Client: The site that interests me features the lone tryptophan in this sequence of hydroxymethylpyrimidine kinase from Enterobacteriaceae.

The target is: MKRINALTIAGTDPSGGAGIQADLKTFSALGAYGCSVITALVAQNTRGVQSVYRIEPDFVAAQLDSVFSDVRIDTTKIGMLAETDIVEAVAERLQRYQIQKRGTRHPLCWQKAATRCFHLRRLLRCAVDYCHRFH

My starting minibinder, 67 residues long, is: GPTVEIDIVDGEAAVGVGEDDELELVVPLPDITIDEIREILKRAIEIRKRFPDMTPEEARRRLLERQ

Folding the sequences together gives this model.
Amino acid sequence: MKRINALTIAGTDPSGGAGIQADLKTFSALGAYGCSVITALVAQNTRGVQSVYRIEPDFVAAQLDSVFSDVRIDTTKIGMLAETDIVEAVAERLQRYQIQKRGTRHPLCWQKAATRCFHLRRLLRCAVDYCHRFH
Amino acid sequence: GPTVEIDIVDGEAAVGVGEDDELELVVPLPDITIDEIREILKRAIEIRKRFPDMTPEEARRRLLERQ
């Protein structure tokens, strides 16, 4: 059985309920190897967002290069991005590394599992969908 | 304001739209290109900035509008 490598491109949530924190917990619950690229540092808790420290687009791109040059990514989640120049950095790297259409086999059931987990993200334990067990 | 997420698997994508980290609407986008994903993400930024009270359903329509 081949391990599924998943990437989240999003801001942080130090309270753990959203952002790359929630995404990495979800990836782990599904048995995937989780990676993250941080687009913003966010001071927040369950009451709301207090402050945002934005990551420069060049540093977002550098994180993407570190991940894509070393880890074969099977699925990518892109969260809410704060600025258009970050969108451009992300899109350019997705194109450069051909994330959309390479010879990587991704079962369609993984997309269905990710959709179901998005509906249940606030429950820290998503029912494990084992689409990676099918190939 | 409304939140937008994109998940890309094996050349296919899905756009999730919701509020407060809860997705209410998930729309499959077969055959979407990176250029189209770029435009959806830019629209999401504009909606959150200019129309913070827009409902997830209205946001979905505007995000997926084509010219």

How do they meet?

Consultant: Every structure here is generated by a model, and every effect on binding is computed from those structures, not measured. The tryptophan, target W110, lies against binder V9. The binder's first strand forms backbone hydrogen bonds with target T76, I78 and M80, while its first helix rests on the target helix around V87 and A91.

Client: What happens with V to G at position 9 plus D to G at position 21?

Consultant: That mutant is far less likely to bind, by the model. No reliable pose emerges. Glycine removes the side chain that covers target W110, whereas binder D21 only grazes the target. Lost packing or a floppier backbone could be responsible.

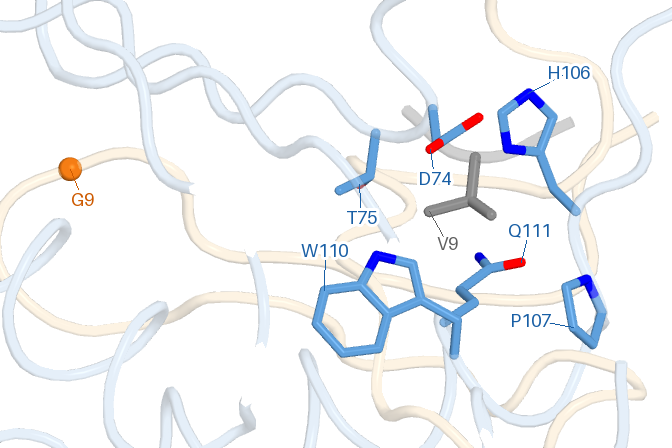
V to G at position 9, overlaid on the earlier pose near target T75 and W110, with the old side chain gray, the new orange and target residues blue. Here and below, any dashes link polar atoms that lie close in one sampled model; the text follows the consensus of the predictions, so the two can differ.

Client: And D to V at position 20 with E to N at position 24?

Consultant: The pair is computed to be strongly unfavorable. Binder D20 originally makes a backbone hydrogen bond to target R122, and binder E24 has no stable partner. The mutant's placement is uncertain, so the contacts leave the drop unexplained.

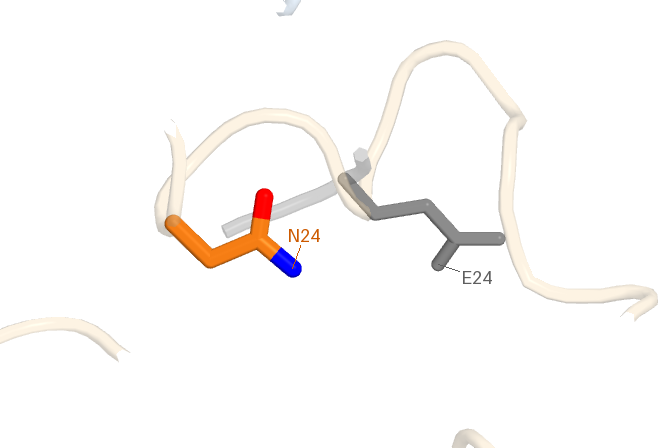
E to N at position 24, overlaid on the earlier pose, with no target residue close enough to draw.

Client: What about V to G at position 9 with I to V at position 45?

Consultant: This is expected to be a much weaker binder, with no dependable pose. Binder I45 sits against target L81 through T84, and valine shortens it. Both mutations remove nonpolar surface, but their effects cannot be separated.

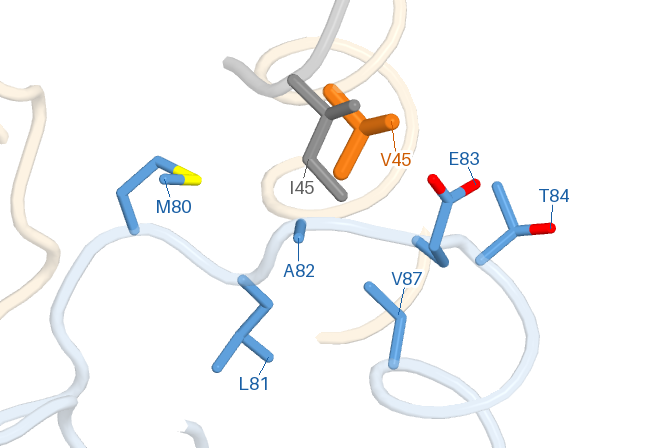
I to V at position 45, beside target M80 through T84 and V87.

Client: How does E to S at position 12 fare?

Consultant: It is predicted to diminish binding sharply. Binder E12 only brushes target Q111, serine finds no lasting partner, and the binder docks differently. So faint a contact hardly explains the loss.

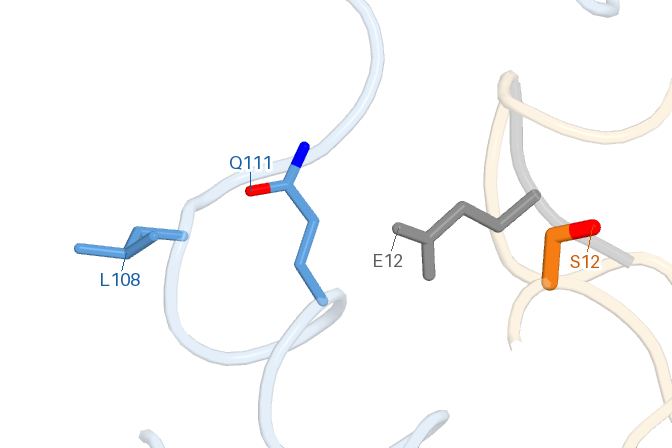
E to S at position 12, near target L108 and Q111.

Client: Take E to Y at position 5 with R to I at position 48.

Consultant: The calculation strongly disfavors them. Binder E5 forms salt bridges with target K77 and R121, which neutral tyrosine cannot replace, and binder R48 leans on target M80. Either mutation could be why no convincing pose remains.

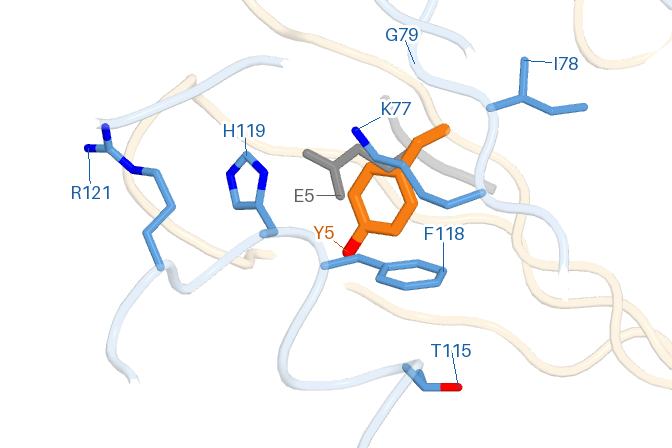
E to Y at position 5, among target K77, F118 and R121.

Client: And E to W at position 5, alone?

Consultant: Binding is far less likely, by the model. Tryptophan touches and hydrogen-bonds to target H119, but the salt bridges disappear, as do binder V4's backbone bond to target M80 and binder V9's packing on target W110. The negative charge probably helps position the strand.

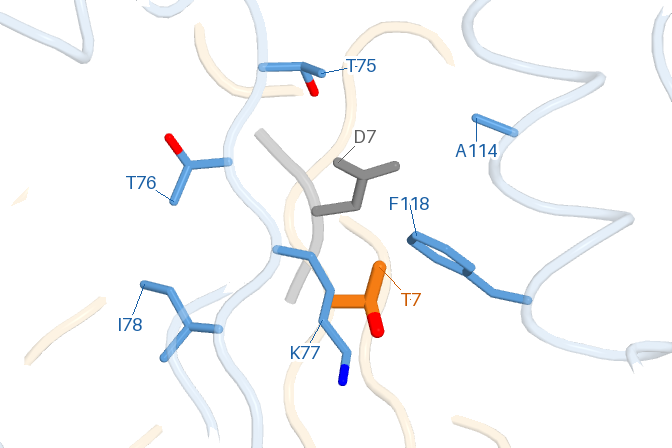
D to T at position 7, near target T75, K77 and F118.

Client: To put those last comparisons in order, what of D to T at position 7 with A to R at position 13, which comes just before the tryptophan mutant?

Consultant: That pair is also predicted to diminish binding greatly, and gives no trustworthy pose. Binder D7 hydrogen-bonds to target T75 and touches target F118, while binder A13 has no regular contact. Neither mutation can be singled out, unlike E to W at position 5.

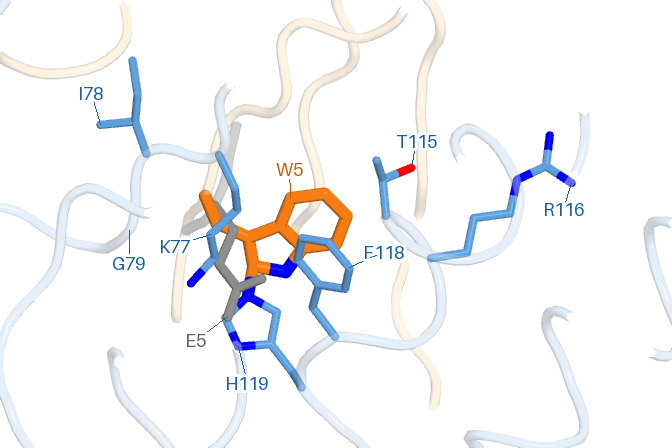
E to W at position 5, near target K77, F118 and H119.

Client: What does D to E at position 20 do?

Consultant: Predicted binding is essentially unchanged, so the starting sequence remains the working design. The backbone hydrogen bond to target R122 vanishes, suggesting that it contributes little.

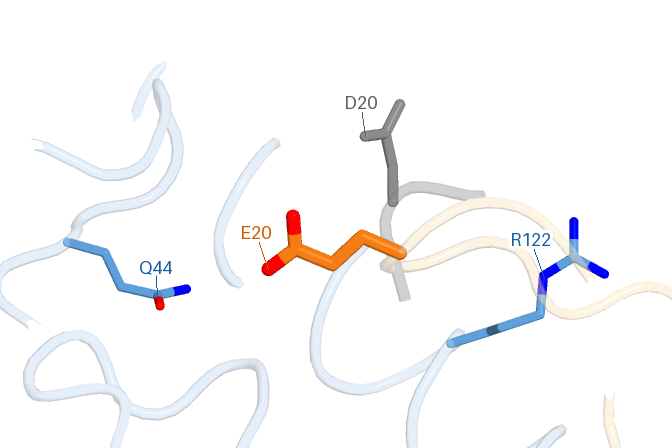
D to E at position 20, near target Q44 and R122.

Client: And D to H at position 7?

Consultant: It is predicted to boost binding and joins the working design. Where aspartate meets target T75 and F118, histidine nestles among target K77, W110, L123 and L124, with a backbone hydrogen bond to W110. A largely neutral ring plausibly suits this greasy patch better than a carboxylate. The pose shifts, bringing binder V9 against target Y130 and letting binder D10 hydrogen-bond to target Y130 and H135. Some contacts go, including binder V4's backbone bond to target M80.

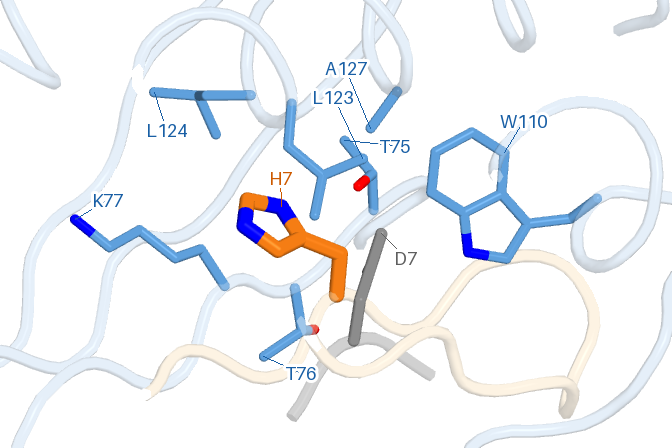
D to H at position 7, among target K77, W110, L123 and L124.

Client: From there, what about E to R at position 5?

Consultant: The mutation is computed to be highly unfavorable, and the binder cannot be placed reliably. Glutamate pairs with target K77, whereas arginine would probably repel it. Every replacement tried here gives up that negative charge.

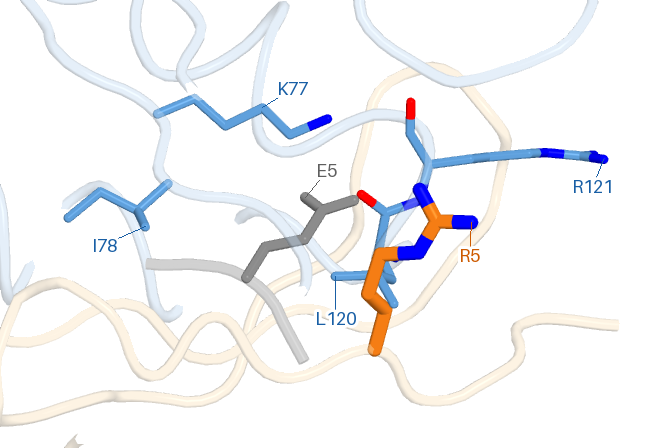
E to R at position 5, overlaid on the earlier pose near target K77, L120 and R121.

Client: How about P to I at position 2 with E to D at position 22?

Consultant: The calculation favors this mutant, and both mutations enter the working design. Position 2 has no persistent contact before or after, and position 22 loses its glancing touch on target H119 and L120. Binder V4 regains its backbone bond to target M80, while binder E12 leaves target Q111. Replacing proline might help the strand pair, but neither mutation is tested alone.

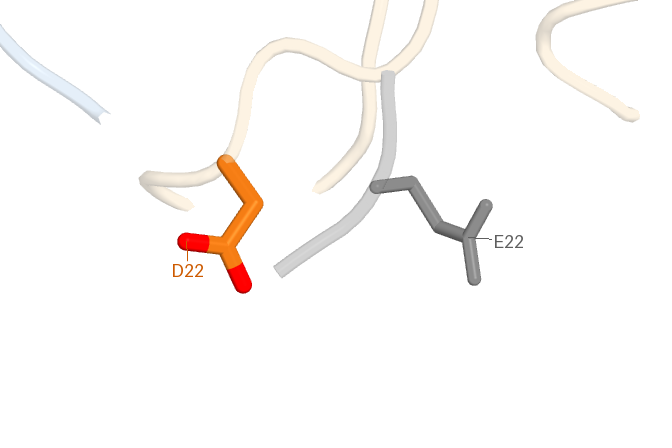
E to D at position 22, with the old binder overlaid on the new pose and no target residue close enough to draw.

Client: What comes of A to G at position 14?

Consultant: It is expected to be a weaker binder. Alanine's methyl group rests on target W110, which glycine scarcely reaches. Binder E12 moves against that ring, but binder L23 loses target L123. Even a methyl seems to supply useful packing.

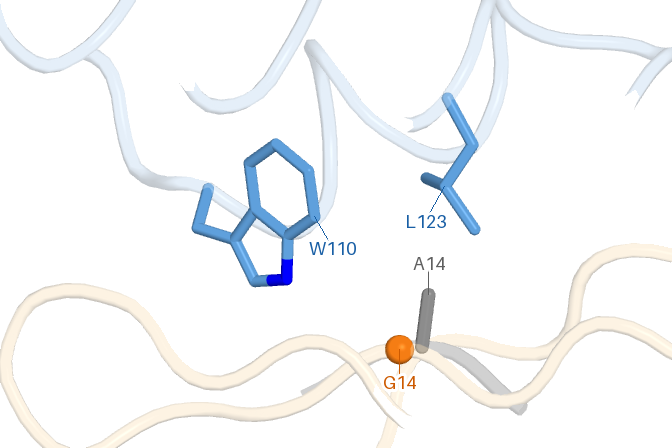
A to G at position 14, beside target W110 and L123.

Client: And H to D at position 7 with L to I at position 23?

Consultant: Together they are predicted to diminish binding. Aspartate keeps target L123, touches F118 and hydrogen-bonds to the L120 backbone, but loses K77, W110 and L124. Binder residue 23 trades target L123 for F118, and the shifted pose forfeits the contacts of binder V9 and D10 with target Y130. This fits the earlier preference for histidine, though isoleucine may contribute.

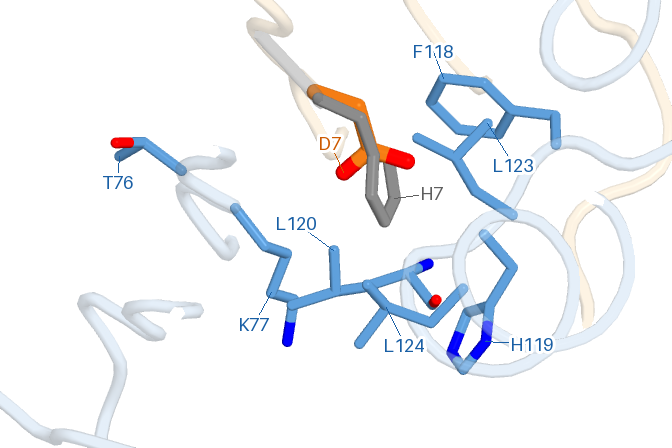
H to D at position 7, among target K77, F118, L120 and L123.

Client: What about A to R at position 13 with V to A at position 26?

Consultant: That mutant is much less likely to bind, by the model. Binder V26 covers target F118 and L123, and alanine holds neither. Residue 13 goes from skimming target W110 to skimming Q100. The binder shifts, pulling its H7 off target W110 and L124. Lost hydrophobic packing, arginine's bulk or both could be the cause.

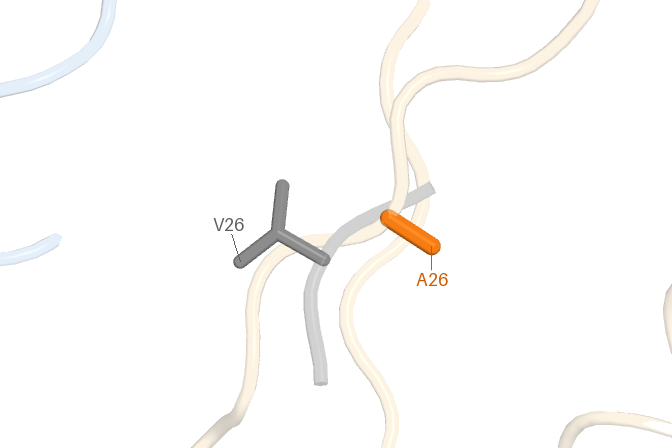
V to A at position 26, with the old binder overlaid on the new pose and no target residue close enough to draw.

Client: And E to N at position 12 with A to H at position 14?

Consultant: The combination is computed to be unfavorable. Asparagine loses glutamate's contact with target L108, and histidine exchanges alanine's seat on target W110 for a faint touch on F118. As the pose moves, binder H7 leaves target W110, L123 and L124. Each mutation's share is unclear.

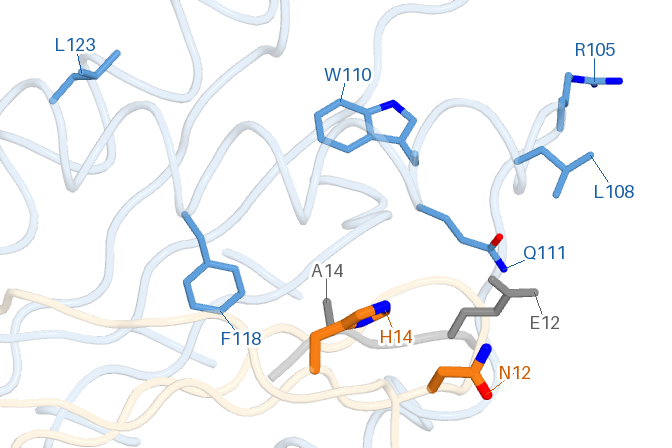
E to N at position 12 and A to H at position 14, near target L108, W110 and F118.

Client: How does A to Y at position 14 compare?

Consultant: It is disfavored by the calculation. Tyrosine lies against target A114 instead of W110. Binder D10 and L25 find new partners, but binder H7 loses target W110 and L124, and binder V9 loses target Y130. The ring may be too large for alanine's space.

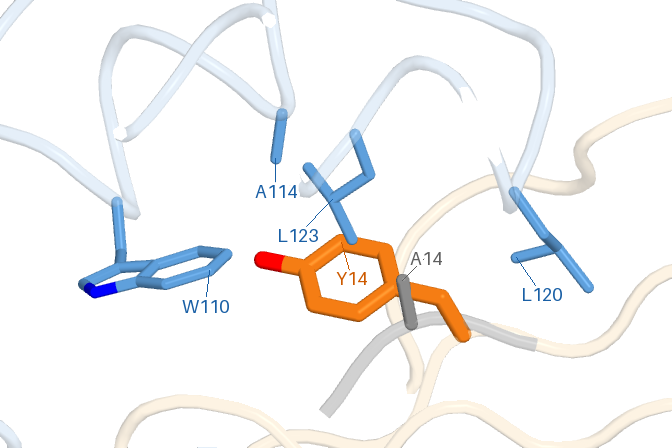
A to Y at position 14, near target W110, A114 and L123.

Client: And A to F at position 14?

Consultant: This too is expected to be a weaker binder. Phenylalanine finds no consistent partner, the pose shifts, and binder H7 again parts from target W110 and L124. Glycine appears too small here and the rings too big.

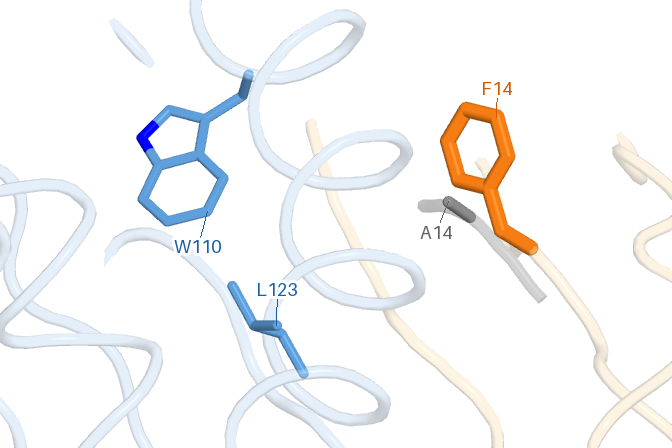
A to F at position 14, beside target W110 and L123.

Client: Which design comes out best overall?

Consultant: The working design with D to H at position 7, P to I at position 2 and E to D at position 22. By the model, it is far more likely to bind than the start, and its interface is confidently predicted.

Its sequence is: GITVEIHIVDGEAAVGVGEDDDLELVVPLPDITIDEIREILKRAIEIRKRFPDMTPEEARRRLLERQ

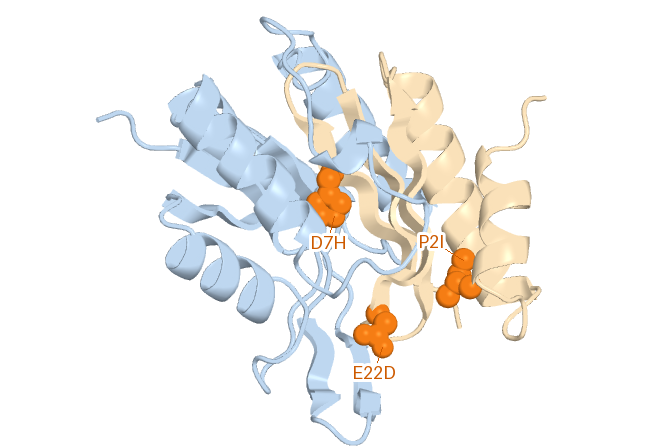
The whole final complex, with the target pale blue, the binder pale orange and side chains that differ from the start as orange spheres.

Client: So what does this target want from a binder?

Consultant: The predictions favor a strand whose V4, I6 and I8 pair through the backbone with target M80, I78 and T76. They prefer an acid at binder position 5 for target K77, histidine at 7 for the patch around target W110, and alanine at 14 against that tryptophan. Nonpolar binder V9, L23 and V26 extend the packing, while binder D10 hydrogen-bonds to target Y130 and H135.

On the binder's helix, I34, L41 and I45 provide hydrophobic contact, and R38 and K42 pair with target E88, though none is tested alone. The predictions argue against losing the charge at 5, putting serine at 12, or placing glycine or a ring at 14. Paired mutations also suggest caution in shrinking positions 9, 26 and 45.